User: The target is a DUF4404 family protein from Myxococcia: MSPRNQLEESIEHLRQELAEGQPLSAADRALLDRTLAEVASHLEAEEPGLAESVAEGVYEELQELAERVEHTRPNLSIVLGRIVDALSQLGI

The starting nanobody is: QVQLQESGGGLVQPGGSLRLSCAASGSISSLNLMGWYRQTPGNQRELVATITSSGIARYADSLKGRFTISRENAENTVYLQMNSLKPEDTAIYYCKYAPLTIESFGRRYWGQGTQVTVSS

Modelled complex:
Amino acid sequence: MSPRNQLEESIEHLRQELAEGQPLSAADRALLDRTLAEVASHLEAEEPGLAESVAEGVYEELQELAERVEHTRPNLSIVLGRIVDALSQLGI
Amino acid sequence: QVQLQESGGGLVQPGGSLRLSCAASGSISSLNLMGWYRQTPGNQRELVATITSSGIARYADSLKGRFTISRENAENTVYLQMNSLKPEDTAIYYCKYAPLTIESFGRRYWGQGTQVTVSS
């Protein structure tokens, strides 16, 4: 399975986890929305412009969110980790 | 459910300028990306520029500051200002819209394209 397909599958699992469990705080949900919007914007660029450090911040923000929810939402934490792994393989 | 209307293409001499516009209508998400791609005969469609609804712009390296993308969020309209045009900029320019929400991740919409011809 390609890294892009793995990312899309993991985002589908993320939708399921967000719909089924206790809601994230407003701040955590906004962080997730912004972070994945940045990821999506990079993926939509077939020939990206000047390289930006956004990809490193994306990894850190997602890792920190996964750690913050690990105790209360372990399945969500696992899905976030899979998203980080897929992004690493895409070279974002 | 999303419709894109491009305008502003045409014939221009080398060194000239054009401004393309693309208006999106329909079910427009608050988190989105709009942009421009171009295609010449026999080649794959290539990125020109994108801009997010938050205003983050990205450009293909080969264009090096000759093109500027901007947007008007109240009208869901994106613009491409093309300066110092060269014959190699001749192409069909396509508008793209992509929602960036988790719920709509992966969806993409394309305009019909507008011809830009740079010739003396």

Reply: All structures, and every verdict on whether binding rises, falls or holds, are computed rather than measured.

User: The first step is F105W in the binder's CDR3, where F105 rests against target I11 and A40. True or false: predicted binding is looser than at the start.

Reply: False; it is predicted to be far tighter, and this becomes the parent sequence. W105 keeps those contacts, adds target L36 and V39, and hydrogen-bonds to E8. The larger ring probably fills this hydrophobic patch between helices more completely.

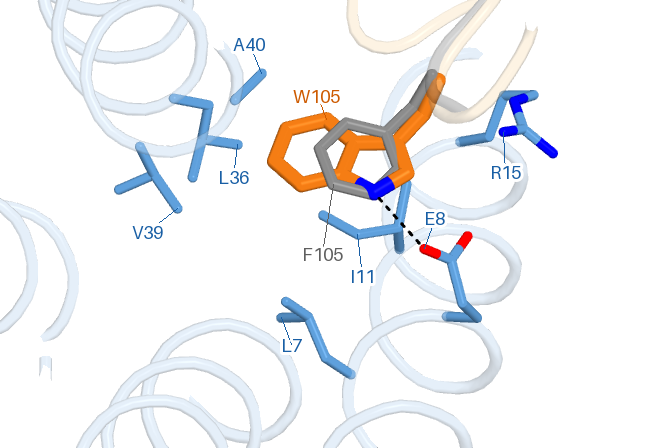
F105W, with the old side chain gray, the new one orange and target residues, including E8, I11, L36 and V39, blue. Each close-up shows one of several predicted models, with close polar atoms joined by dashes; some don't hold up in repeat predictions, and the text doesn't count them.

User: In CDR2, R58 lies against target A45 and L50. Does R58Y weaken or strengthen the modelled association?

Reply: Neither, so the parent sequence stays. Y58 touches target A45 and E47, apparently an even trade.

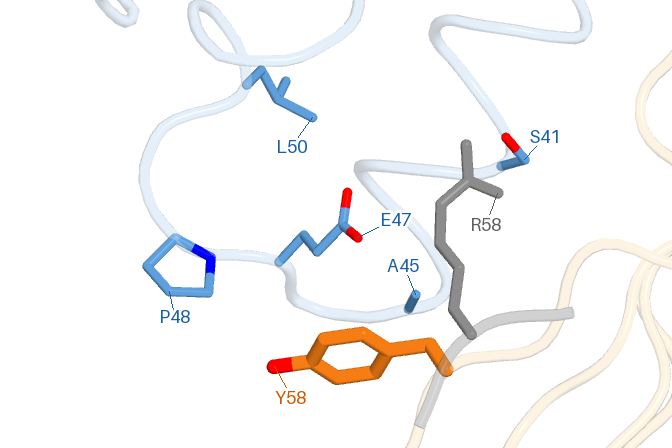
R58Y beside target A45, E47 and L50.

User: Is W105L, replacing the ring that meets target E8, I11, L36, V39 and A40, a predicted improvement?

Reply: No, it's a large step backward, and no reliable pose emerges. Leucine is hydrophobic but probably too small for this patch.

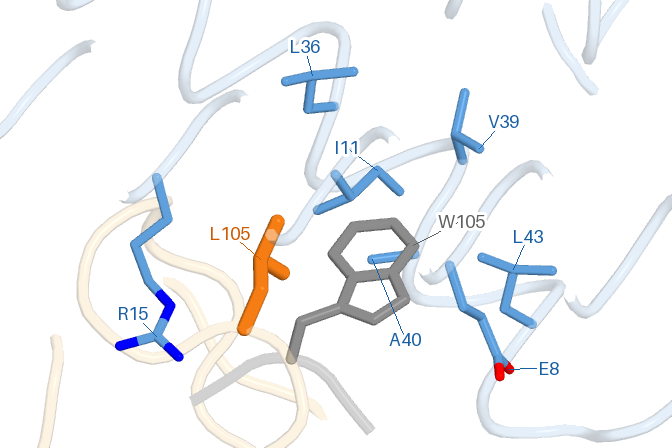
W105L near target I11, L36, V39 and A40.

User: R108 in CDR3 forms a salt bridge with target E44 but sits near the like-charged target R4. True or false: R108S is predicted to bind less tightly.

Reply: True, far less tightly, with the binder's placement uncertain. The salt bridge and packing against E44 likely outweigh any repulsion from R4.

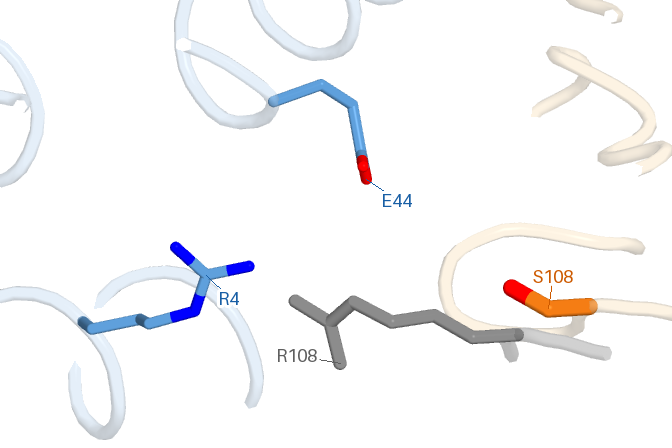
R108S with target R4 and E44.

User: I56 in CDR2 has no consistent target contact. Does I56T weaken or strengthen the association?

Reply: Neither, in the predictions, and it is not kept. T56 makes no lasting contact either.

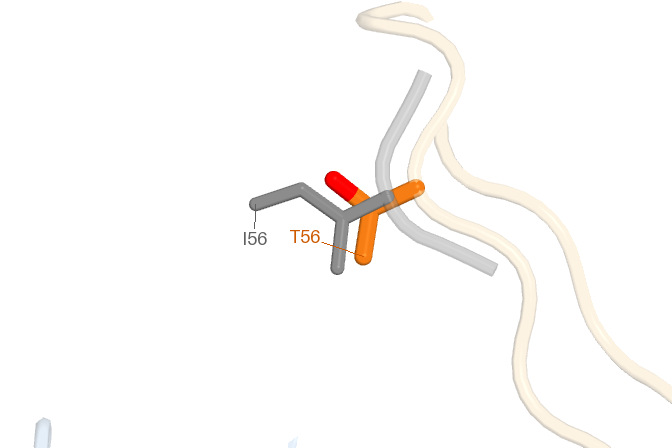
I56T, with no target residue near enough to show.

User: Is I56T+R58Y an improvement, changing that position together with the arginine beside target A45 and L50?

Reply: No, predicted binding is on par, and the parent sequence stands. Y58 again meets target A45 and E47, while T56 stays uninvolved.

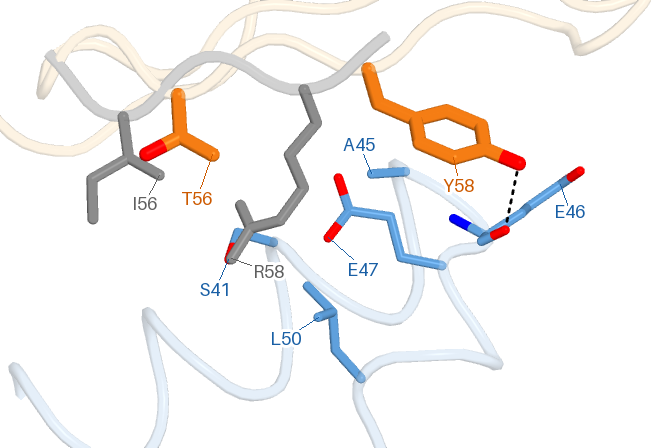
I56T+R58Y with target A45, E47 and L50.

User: I102 in CDR3 nestles among target L14, R15, L18, L32 and L36, with a backbone hydrogen bond to R15. True or false: I102W loosens predicted binding.

Reply: True, by a wide margin, and the complex cannot be modelled with confidence. Tryptophan is probably too bulky for this leucine-lined pocket.

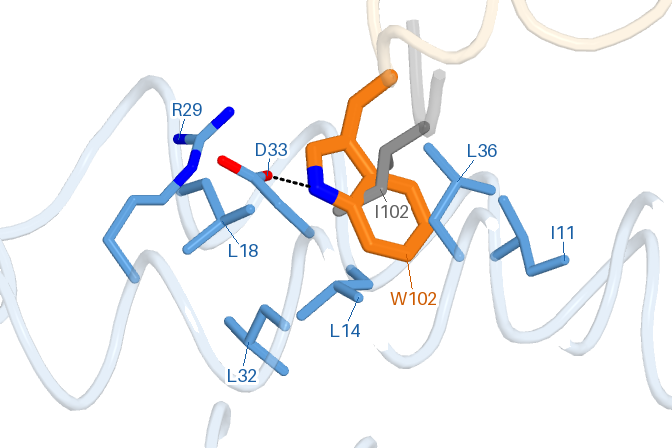
I102W among target L14, L18, L32 and L36.

User: W105G removes the side chain lying on target I11, L36, V39 and A40. Does that weaken or strengthen the association?

Reply: It is predicted to weaken it greatly, leaving no dependable pose. Glycine presumably leaves the patch bare and may also slacken the loop.

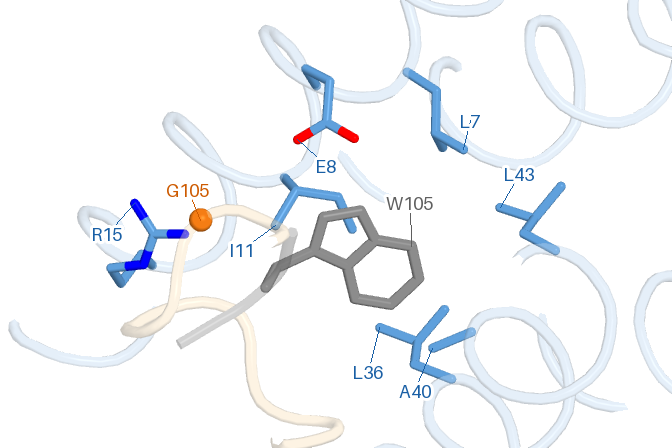
W105G, overlaid on the earlier design's pose, with target I11, L36 and A40.

User: In R58Y+S104G, R58 touches target A45 and L50, while S104 in CDR3 has no steady partner. Is the pair an improvement?

Reply: Yes, a predicted improvement, and the new parent sequence. Y58 meets target A45 and E47, and binder W105 gains target L7, but R58Y alone does that without benefit. This points to S104G, at least alongside Y58. G104 has no steady partner either, so contacts don't explain the gain; glycine may ease a turn in the loop.

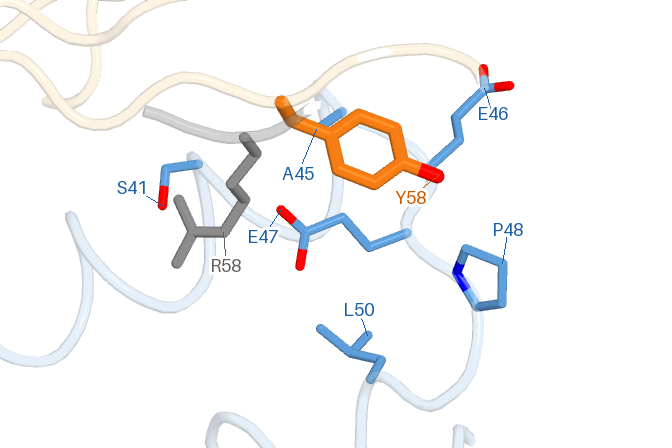
R58Y, from R58Y+S104G, near target S41, A45 and E47.

User: L100 in CDR3 sits on target A37, A40 and S41. True or false: L100M is expected to bind less tightly.

Reply: True, much less tightly, and its docking is unresolved. Branched leucine may suit these small helical residues better than the longer, more flexible methionine.

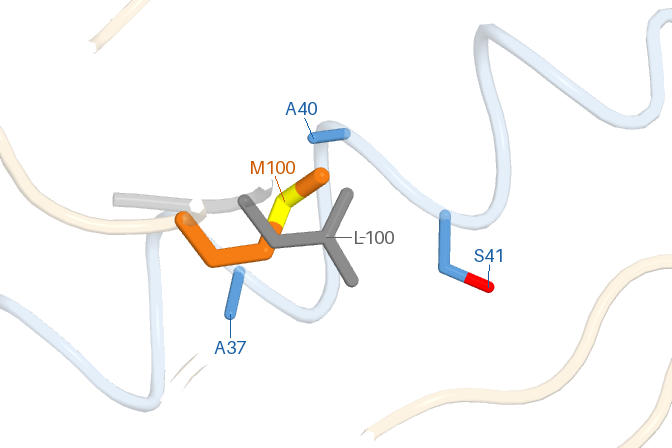
L100M against target A37, A40 and S41.

User: Does L100F, at the same spot, weaken or strengthen the modelled association?

Reply: It weakens it, though less severely. F100 retains leucine's contacts and adds target E44, while binder L33 loses target S41. The ring seems to fit, but at the cost of neighbouring packing.

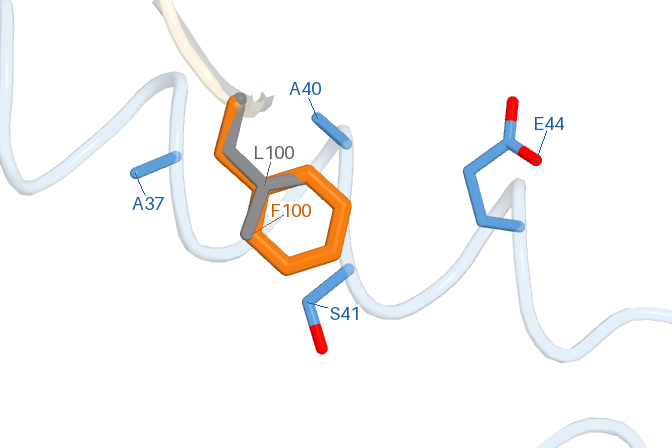
L100F against target A37, A40, S41 and E44.

User: I102L+W105L changes the isoleucine in the target's leucine pocket and the tryptophan on target L7, I11, L36, V39 and A40. Is it an improvement?

Reply: No, it is predicted to be far worse, with no trustworthy pose. W105L is already damaging alone, so the effect of I102L cannot be separated.

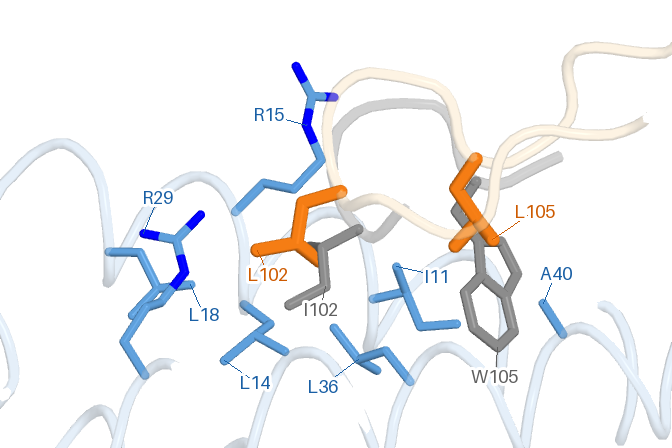
I102L+W105L with target I11, L14, L18 and L36.

User: W105Q replaces that same tryptophan. True or false: computed binding is weaker.

Reply: True, far weaker, and no clear binding mode appears. Glutamine can donate a hydrogen bond but lacks the broad nonpolar face this patch seems to need.

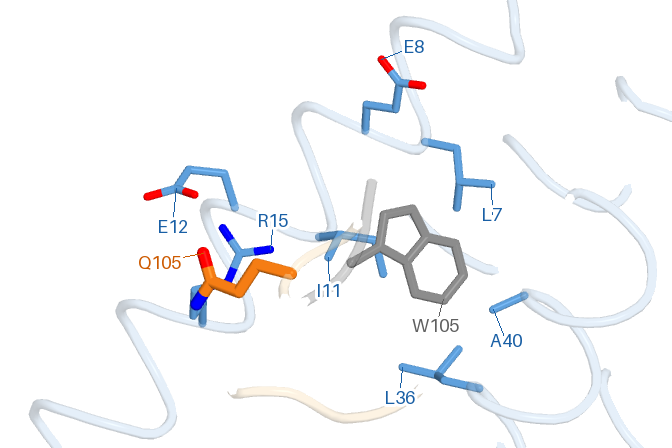
W105Q, overlaid on the earlier design's pose, with target L7, E8, I11 and L36.

User: T50 in CDR2 only grazes target A45. Does T50A weaken or strengthen the association?

Reply: It strengthens it in the predictions and joins the parent sequence. A50 has no stable contact itself, but binder Y58 now packs against and hydrogen-bonds to target S41, and binder L33 shifts from target S41 to A45. The smaller side chain may let its neighbours settle closer.

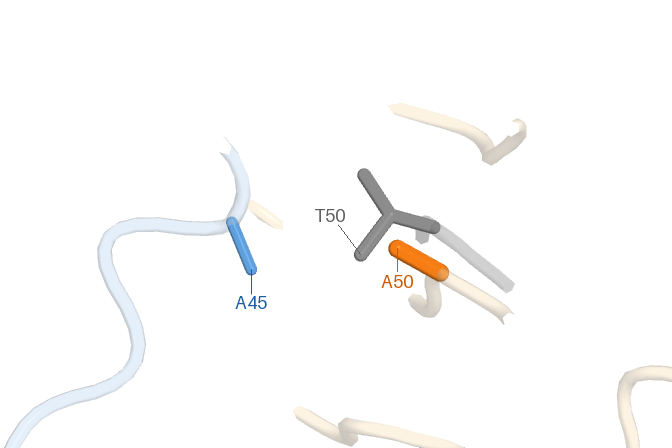
T50A near target A45.

User: L31 in CDR1 brushes target A37, and A98 in CDR3 leans on target E44. Is L31I+A98G an improvement?

Reply: No, predicted binding falls sharply. I31 still brushes A37, but G98 loses E44, as does the hydrogen bond from binder K96 to that residue's backbone. Binder L47 replaces L33 against target A45. A looser hold on E44 is a plausible cause, though neither substitution is tested alone.

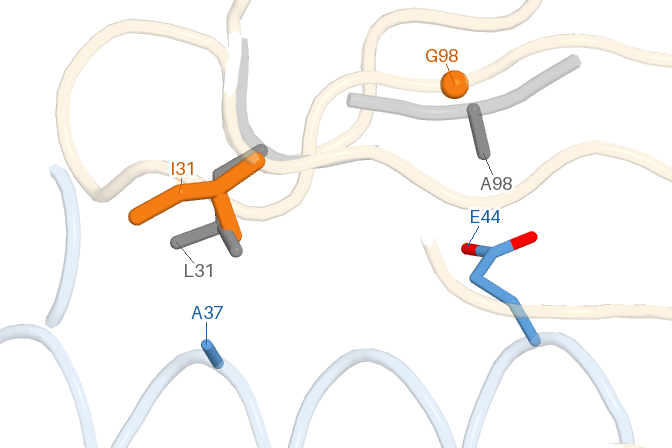
L31I+A98G with target A37 and E44.

User: A98Y+L100Y changes the alanine on target E44 and the leucine on target A37, A40 and S41. True or false: predicted binding is less tight.

Reply: True, markedly so, with no convincing placement. The added rings probably crowd the helix, but either or both could be responsible.

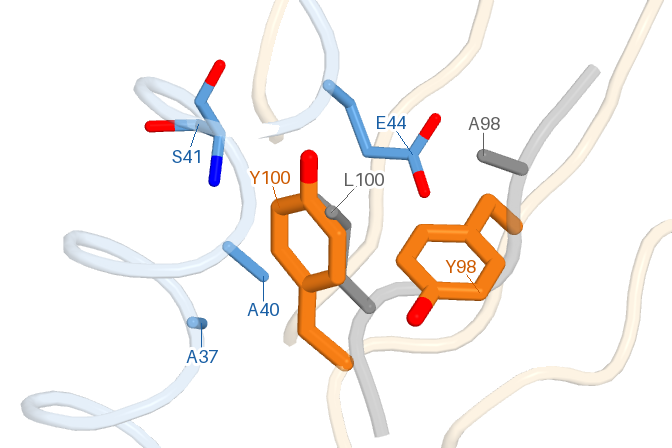
A98Y+L100Y beside target A37, A40, S41 and E44.

User: L33 in CDR1 contacts target E44 and A45, and binder I102 contacts target L14, L18, L32 and L36. Does L33A+I102V weaken or strengthen the association?

Reply: It is expected to weaken it greatly, and the pose becomes uncertain. Both substitutions trim nonpolar side chains and may leave gaps, though their separate effects are unknown.

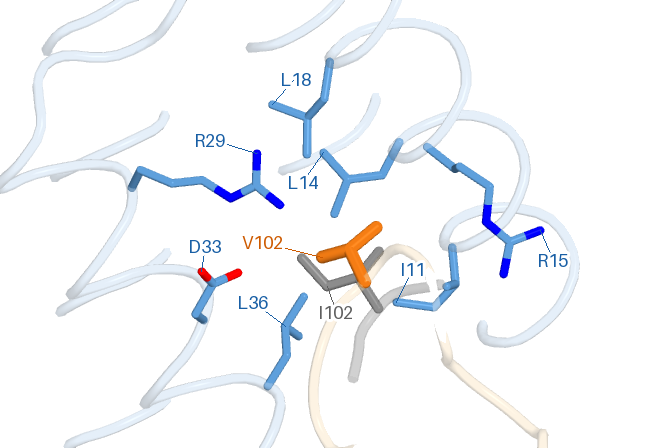
I102V, from L33A+I102V, among target L14, R15, L18 and L36.

User: Which design is best overall?

Reply: The one carrying T50A+R58Y+S104G+F105W, predicted to bind far better than the start, with moderate confidence in its interface: QVQLQESGGGLVQPGGSLRLSCAASGSISSLNLMGWYRQTPGNQRELVAAITSSGIAYYADSLKGRFTISRENAENTVYLQMNSLKPEDTAIYYCKYAPLTIEGWGRRYWGQGTQVTVSS

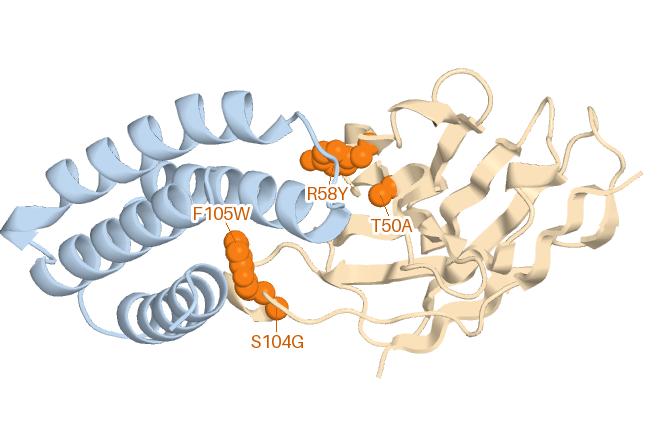
The final complex, with the target pale blue, the binder pale orange and the changed side chains as orange spheres.

User: What does this target want from a binder?

Reply: The predictions favor closely fitted hydrophobic CDR3 side chains against the target's helices: tryptophan at 105 over L7, I11, L36, V39 and A40, isoleucine at 102 in the leucine pocket, and leucine at 100 on A37, A40 and S41.

They also favor a polar grip on target E44, through salt bridges from binder K96 and R108 and backbone hydrogen bonds from K96 and framework Y37, with binder L33 and A98 packed alongside. Binder E103 pairs with target R29, though its importance is untested. Small residues at binder positions 50 and 104 seem to help indirectly, in a design where Y58 reaches target S41.

They argue against small or polar replacements at 105, tryptophan at 102, methionine or phenylalanine at 100, and giving up the arginine at 108. Extra bulk is favored only where the target appears to have room, as at binder position 105.